Reading a nanobody interface on a DUF559 domain, one change at a time

The target is a DUF559 domain-containing protein from Archaea, and the sequence shown may be one domain of it. DUF stands for "domain of unknown function". The binder is a nanobody, a single antibody domain that usually grips its target with three loops, CDR1, CDR2 and CDR3. Every structure and every binding effect described here is computed, not measured.

Target sequence: MSWPNHLTKLSNESYKHFVAKAILFWILRDMKHDVSSEWKVPNGYVDLCDKTTRTLYEIEFHVSKSYRNRKIEQYRMPGYEIIIVDCTRLPSNVEEIRKYLEQFVVPD

Starting nanobody: QVQLVESGGGLVQAGGSLRLSCAASGRTSSIISMGWFRQAPGKEREFVAAITWKLGTTYYADSVKGRFTISRDNAKNTVYLQMNSLKPEDTAVYYCAAGKQPPGSGMTDDWVDYWGQGTQVTVSS

A model of the two together, with the target as the first chain:
Amino acid sequence: MSWPNHLTKLSNESYKHFVAKAILFWILRDMKHDVSSEWKVPNGYVDLCDKTTRTLYEIEFHVSKSYRNRKIEQYRMPGYEIIIVDCTRLPSNVEEIRKYLEQFVVPD
Amino acid sequence: QVQLVESGGGLVQAGGSLRLSCAASGRTSSIISMGWFRQAPGKEREFVAAITWKLGTTYYADSVKGRFTISRDNAKNTVYLQMNSLKPEDTAVYYCAAGKQPPGSGMTDDWVDYWGQGTQVTVSS
Repeated sequence: MSWPNHLTKLSNESYKHFVAKAILFWILRDMKHDVSSEWKVPNGYVDLCDKTTRTLYEIEFHVSKSYRNRKIEQYRMPGYEIIIVDCTRLPSNVEEIRKYLEQFVVPD
Repeated sequence: QVQLVESGGGLVQAGGSLRLSCAASGRTSSIISMGWFRQAPGKEREFVAAITWKLGTTYYADSVKGRFTISRDNAKNTVYLQMNSLKPEDTAVYYCAAGKQPPGSGMTDDWVDYWGQGTQVTVSS
């Protein structure tokens, strides 16, 4: 279902969500990380899995602290860290989006 | 799991300086922000300063701007708080904080995932 280094848009995914996912995906790929989209975890699927750093990224546009904590627990996977990418106030300018998303990136 | 260990607290005269350090250990690669909060006796814990790991963006509470400087050493997974021109009202337990997200525009603890044990800073007049 998830292919190595392949980006998938889901049919019911908003384009805003997909654009954020795509920019983050290519930030990670430019770092030469092995990345899969729509990665299966025990309790669902996450937007991106960075297999190089063992990091799961979930992009969310409506985030409260309680919601974030529930998502972290939902996506718990041994050996992996989960990062909730809070896009509630995502900028409209592509360069600003890239800079904002880079803050969430876990380095090698 | 991330562990945070503070050091550098103590007793100092008003007008003096202290430098706090906080070393992070464990799964530190997911840390995006680190910072400091403080809690004086009988008061709520309040934000002091924060820094983002990758970009180095700094945030300060108004009460400490111009007197405190936050910095980081990425190689040592350590954040520092240089506290100058200390006042008795700076007396508090200072807590290191770390999070897997950047601080928001508010000066709250919403971004914090891990806390240190705290170190006492006492400023005598």

Residues are numbered sequentially along each chain. The target site combines helix residues (Lys65, Arg68, Lys99, Tyr100, Glu102, Gln103, Phe104), strand residues (Glu81, Ile83, Ile84, Asp86) and loop residues (Arg89, Val105, Val106, Pro107). It therefore offers positive charge, negative charge and a greasy, partly aromatic patch close together. The model cannot place the starting nanobody reliably on this surface. Each trial alters the parent sequence, meaning the best design so far.

What happens if Gly106, in the binder's CDR3, gains a polar side chain through G106N? The change is predicted to be neutral, and the parent sequence stays as it was. Neither version has a dependable pose, so there are no contacts from which to explain the result.

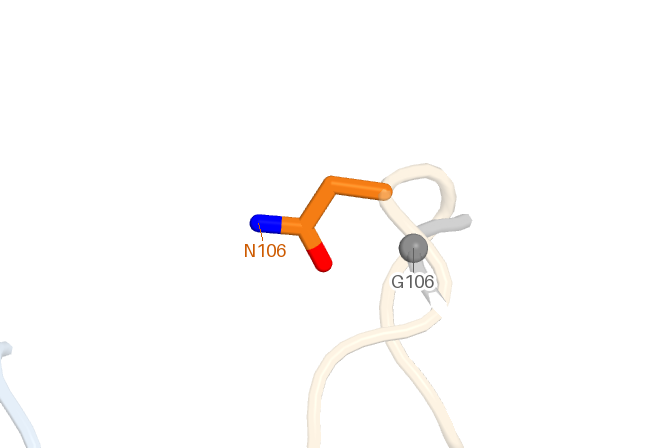
Close-up of G106N, with the old side chain in gray and the new one in orange; no target residue is close enough to be drawn in blue. Each close-up shows one of several predicted models, with close polar atoms joined by dashes; the description keeps to bonds found in a majority of the models.

What does one extra carbon do at Asp110, also in CDR3, when D110E keeps the negative charge but lengthens the side chain? Computed binding stays about level, and the change is not carried forward. The pose is again too uncertain to interpret, though the preserved charge makes this a mild substitution.

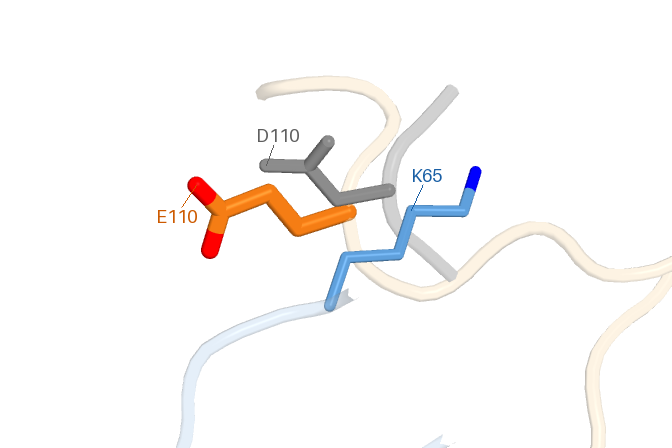
Close-up of D110E, with target residue Lys65 drawn.

Does the neighboring CDR3 acid respond differently to the same swap, D109E? It is also predicted to be neutral, so the parent sequence keeps Asp109. No reliable contacts are available before or after, and the charge is once more unchanged.

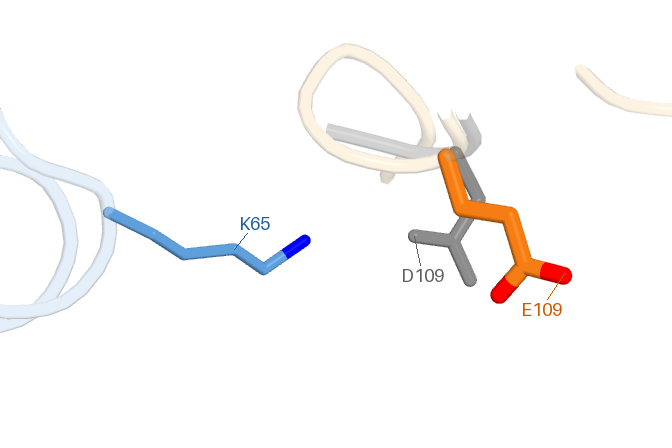
Close-up of D109E, with target residue Lys65 drawn.

What if the rigid Pro102 in CDR3 becomes a branched, greasy valine, P102V? The predicted effect is positive, and the valine joins the parent sequence. A usable pose now appears, with the binder's Val102 against the target's Tyr100, Gln103 and Phe104. A hydrophobic side chain plausibly suits this partly aromatic patch, although the proline's own contacts are unknown.

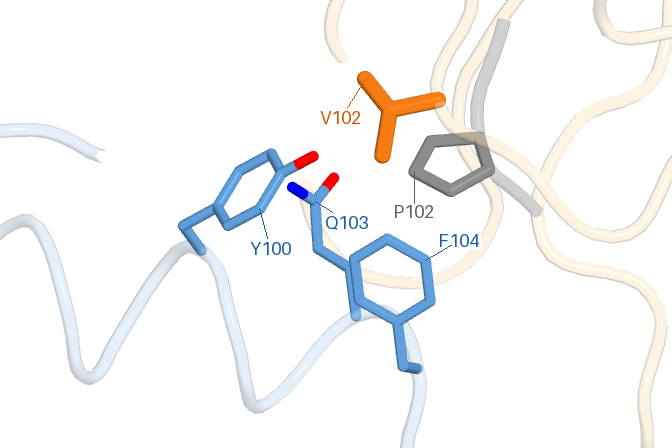
Close-up of P102V, with target residues Tyr100, Gln103 and Phe104 drawn.

How does the site take a reversal of charge at position 109, D109K? This change is computed to be unfavorable, and Asp109 remains. In the parent sequence, the backbone of Asp109 hydrogen-bonds to the target's Lys65; the variant has no trustworthy pose. A likely reason is that a second lysine brings positive charge towards Lys65.

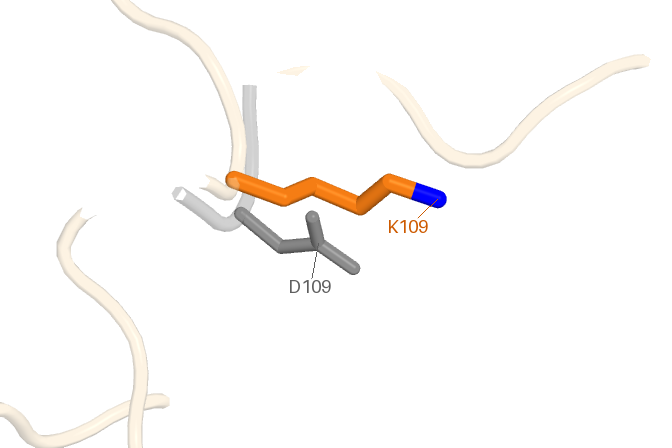
Close-up of D109K, with no target residue close enough to be drawn.

What does Asp113, near the end of CDR3, contribute if D113G removes its side chain altogether? Computed binding goes down sharply, so the aspartate stays. It forms a salt bridge with the target's Arg68, which glycine cannot do. Losing that charge pairing probably accounts for much of the drop, though the variant's pose is unreliable.

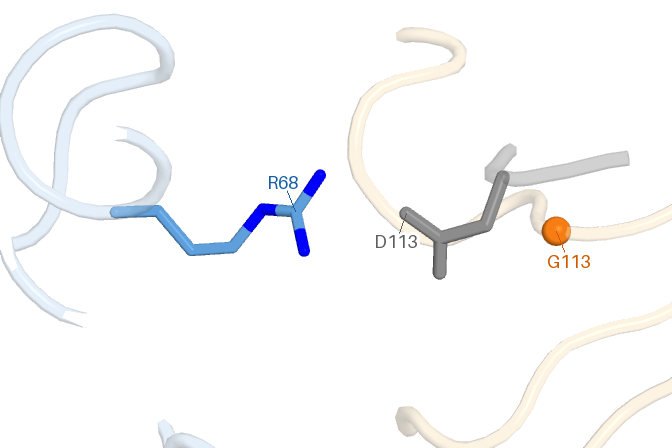
Close-up of D113G, with target residue Arg68 drawn.

Can Asp110 give up its charge but stay polar, as in D110Q? The change is predicted to be deleterious, and the parent sequence is kept. Asp110 uses its backbone, not its side chain, to hydrogen-bond to the target's Arg68. Glutamine has a backbone too, and its pose is uncertain, so the contacts do not explain the loss.

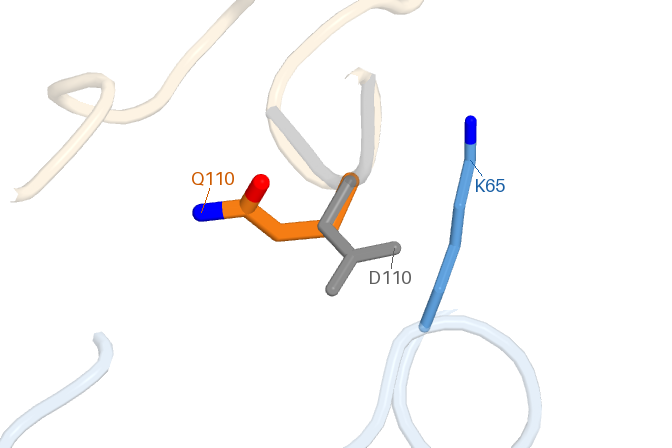
Close-up of D110Q, with the variant laid onto the earlier design's pose and target residue Lys65 drawn.

What if two tyrosines enter together, one in CDR1 and one in CDR3, as R27Y/V102Y? The pair is expected to hurt badly, and neither change is kept. Arg27 only grazes the target's Glu81, whereas Val102 rests against Tyr100, Gln103 and Phe104. Tyrosine may be too bulky for valine's place, but the pair cannot show which change does the damage.

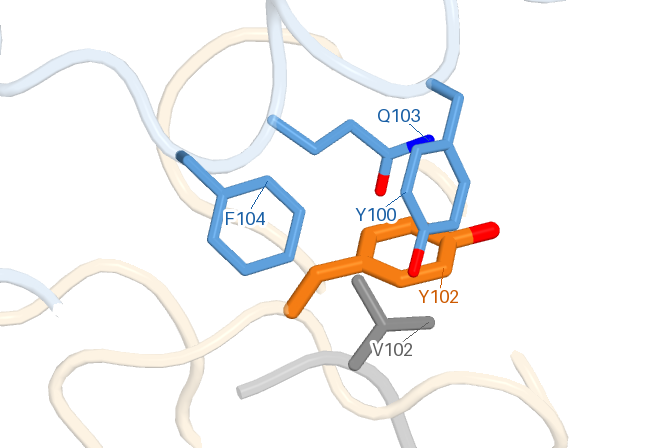
Close-up of V102Y, with target residues Tyr100, Gln103 and Phe104 drawn.

How do CDR1 and CDR2 respond to R27Q/L55P, which removes a positive charge and swaps a leucine for proline? Computed binding goes down, and the parent sequence stands. Leu55 lies against the target's Gln103, while Arg27 has only its slight contact with Glu81. Proline offers less greasy surface than leucine, a possible reason, but the two effects are not separated.

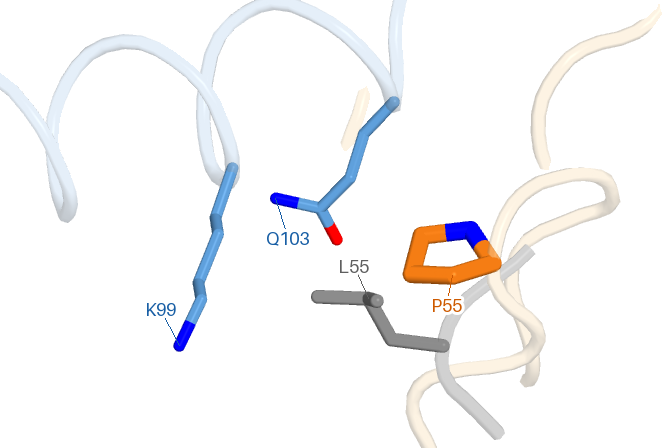
Close-up of L55P, with target residues Lys99 and Gln103 drawn.

What does a negative charge do beside Val102, in the CDR3 change Q101D? It is computed to be favorable and enters the parent sequence. Gln101 touches the target's Arg68, and its side chain hydrogen-bonds to the backbone of Ile84. Asp101 instead forms a salt bridge with Arg68, which may explain the gain, even though it sits close to the like-charged Asp86. There are other costs: Lys54 loses its hydrogen bonds to the backbones of Glu102 and Val105, and Ile32 loses Gln103, which Thr52 now touches.

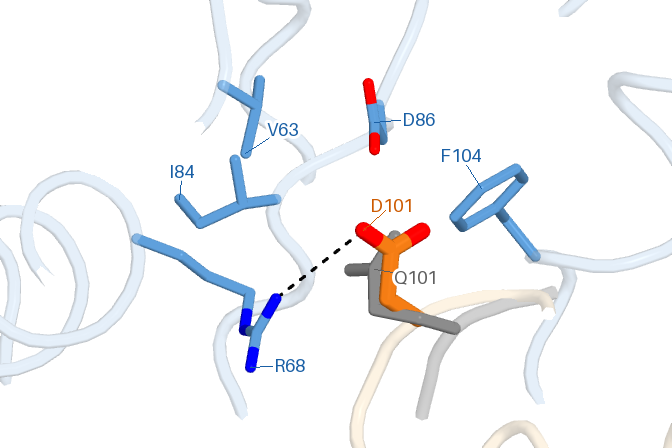
Close-up of Q101D, with target residues Val63, Arg68, Ile84, Asp86 and Phe104 drawn.

What if position 101 returns to glutamine while CDR2 gains an acid, T57D/D101Q? The predicted effect is positive, and both changes are carried forward. Gln101 recovers its contacts with Arg68 and Ile84, Lys54 its two backbone hydrogen bonds, and Ile32 its contact with Gln103. In exchange, Thr52 and Val102 let go of Gln103. Set against the earlier parent that also had Gln101, this design differs only by T57D, so the aspartate appears helpful there. Yet Asp57 has no steady target contact, and the contacts do not say why.

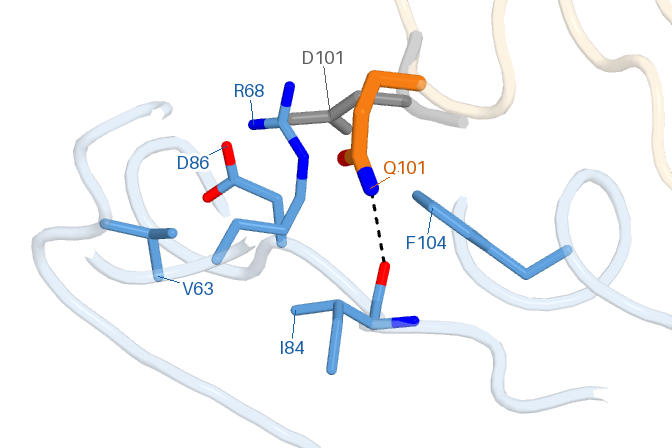
Close-up of D101Q, with target residues Val63, Arg68, Ile84, Asp86 and Phe104 drawn.

Can the greasy contacts be trimmed and stiffened together, with I32V in CDR1 and V102P in CDR3? The pair is predicted to be strongly deleterious, and the parent sequence is unchanged. Ile32 lies against the target's Gln103 and Phe104, and Val102 against Tyr100. Restoring Pro102 undoes an earlier favorable change, which makes it a plausible culprit, but this trial does not isolate it.

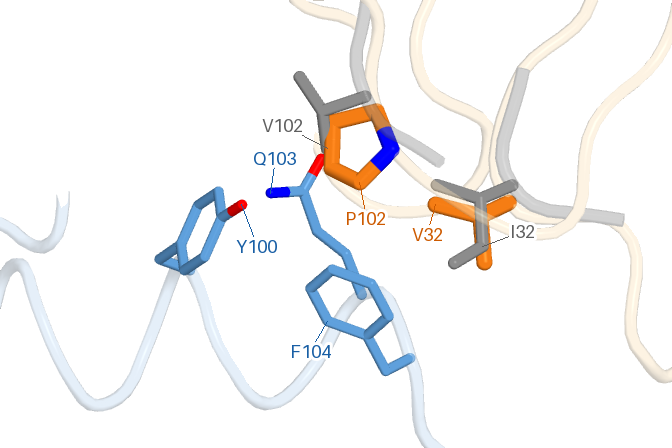
Close-up of V102P and I32V, with target residues Tyr100, Gln103 and Phe104 drawn.

Is a small polar side chain enough at position 113, as in D113S? Computed binding falls steeply, and Asp113 is retained. In this parent sequence the aspartate makes only a light contact with the target's Arg68. Serine, like glycine, lacks the negative charge that can complement an arginine, and that is the likeliest reason.

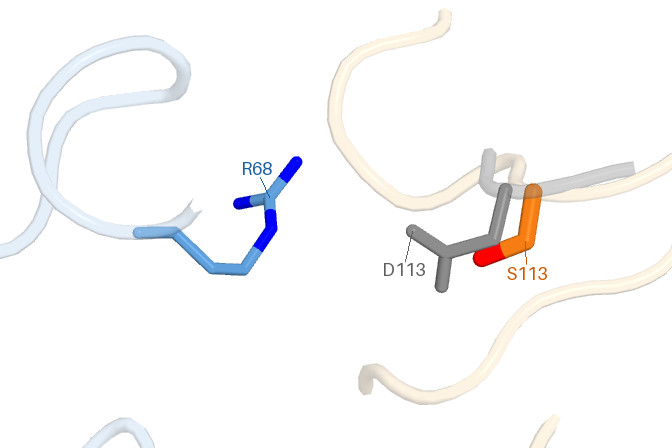
Close-up of D113S, with target residue Arg68 drawn.

How does the interface take a new acid in CDR1 alongside a longer greasy side chain in CDR3, S30E/V102M? The two together are expected to hurt a great deal, and neither is adopted. Ser30 hydrogen-bonds to the target's Glu81, and Val102 lies against Tyr100. Glutamate would bring like charge towards Glu81, a reasonable suspect, but methionine may share the blame.

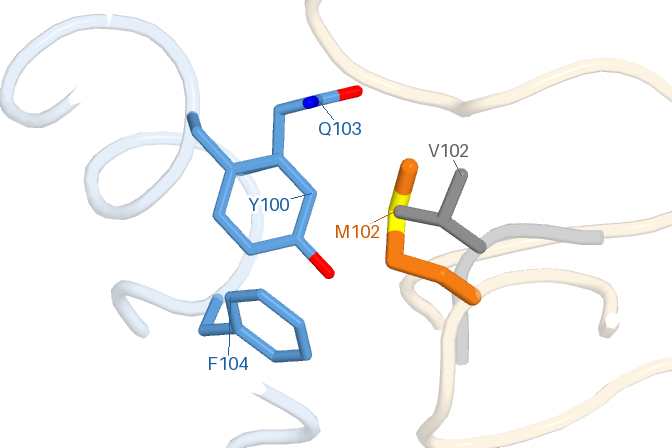
Close-up of V102M, with target residues Tyr100, Gln103 and Phe104 drawn.

Does the hydroxyl of Ser105 in CDR3 matter, if S105A removes it? The change is predicted to be neutral, and the serine stays. Neither side chain keeps a steady contact with the target, which fits the lack of effect.

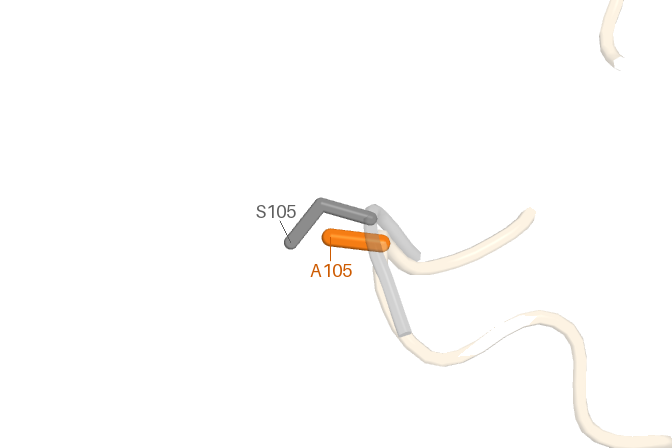
Close-up of S105A, with no target residue close enough to be drawn.

What if two polar side chains turn greasy at once, Lys54 in CDR2 and Gln101 in CDR3, as K54I/Q101M? Computed binding drops heavily, and both originals remain. Lys54 hydrogen-bonds to the backbones of the target's Glu102 and Val105 and touches Gln103; Gln101 bonds to the backbone of Ile84 and rests on Arg68. Isoleucine and methionine cannot replace those side-chain hydrogen bonds well, though each change's share is unknown.

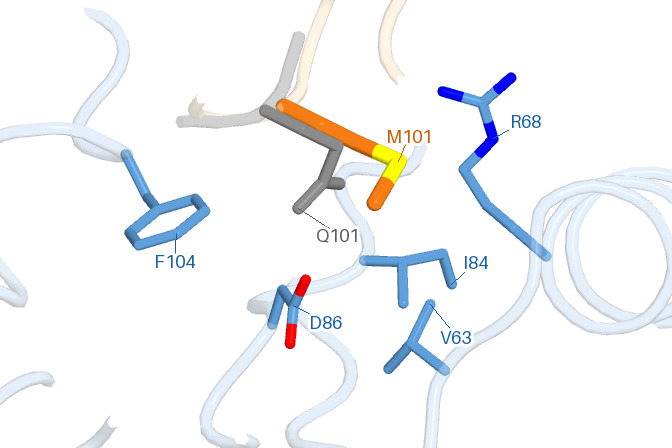
Close-up of Q101M, with target residues Val63, Arg68, Ile84, Asp86 and Phe104 drawn.

Can a large aromatic side chain take over from Asp110, as in D110Y? It is computed to be neutral, so the parent sequence keeps its aspartate. The backbone bond to the target's Arg68 survives, while Tyr110 adds contact with Lys65 and a hydrogen bond to Asp86. Asp113 also regains its salt bridge with Arg68. Why these additions bring no predicted gain is not clear from the contacts.

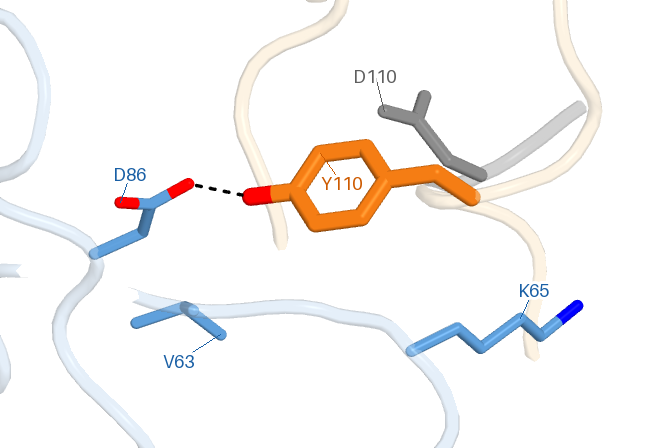
Close-up of D110Y, with target residues Val63, Lys65 and Asp86 drawn.

What do a slightly smaller CDR1 side chain and a polar CDR3 residue do together, as I32V/G106N? The pair is predicted to be beneficial, and both changes enter the parent sequence. Val32 still lies against the target's Gln103 and Phe104, just as Ile32 does, and position 106 has no steady contact before or after. The contacts therefore do not explain the gain, and it cannot be assigned to either change.

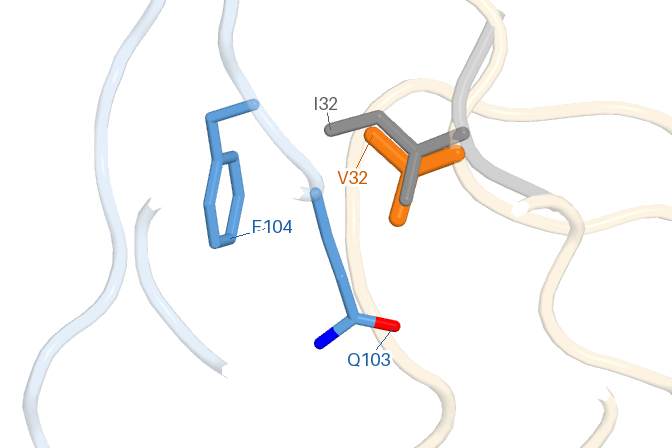
Close-up of I32V, with target residues Gln103 and Phe104 drawn.

That last parent sequence is the overall best. It carries I32V, T57D, P102V and G106N, and its computed binding is far better than the starting nanobody's. Confidence in the predicted interface is moderate.

Best design: QVQLVESGGGLVQAGGSLRLSCAASGRTSSIVSMGWFRQAPGKEREFVAAITWKLGDTYYADSVKGRFTISRDNAKNTVYLQMNSLKPEDTAVYYCAAGKQVPGSNMTDDWVDYWGQGTQVTVSS

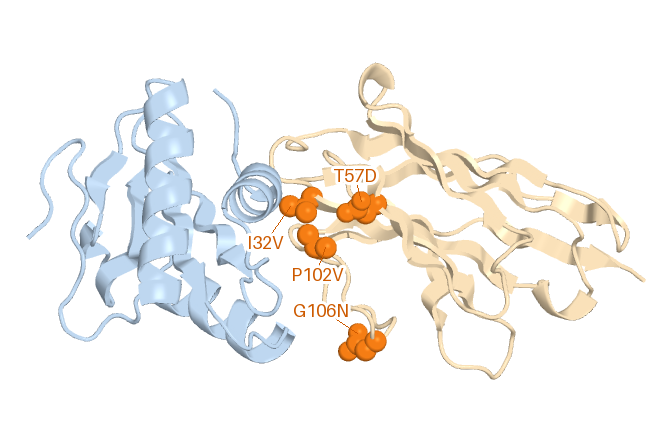
The whole final complex, with the target in pale blue, the binder in pale orange and the side chains that differ from the start as orange spheres.

What does this target want from a binder? The predictions favor an acid at position 113, facing the target's Arg68: both uncharged replacements cost heavily. Position 109, near Lys65, also favors an acid. Glutamate looks tolerable there, but lysine is best avoided. Position 110 is less simple, since glutamate and tyrosine are neutral and glutamine is unfavorable.

For the patch around Tyr100, Gln103 and Phe104, the predictions favor compact greasy side chains: valine at 102, valine or isoleucine at 32 and leucine at 55. Valine beats proline at 102 in a direct comparison; the cases against tyrosine and methionine there, and against proline at 55, come only from paired changes.

Polar side chains that reach the target's backbone also seem worth keeping, namely Lys54 and Gln101. Asp101 is a workable alternative in one context, while the evidence against greasy replacements is again from a pair. Near Glu81, the best design places Ser30 and a salt bridge from Lys100, so adding an acid at 30 looks risky. Its backbone also hydrogen-bonds to Lys65, Arg68 and Arg89, which makes the shape of CDR3 matter as well as its side chains. Finally, Asp57 appears helpful without a visible contact, a reminder that contacts alone do not account for every prediction.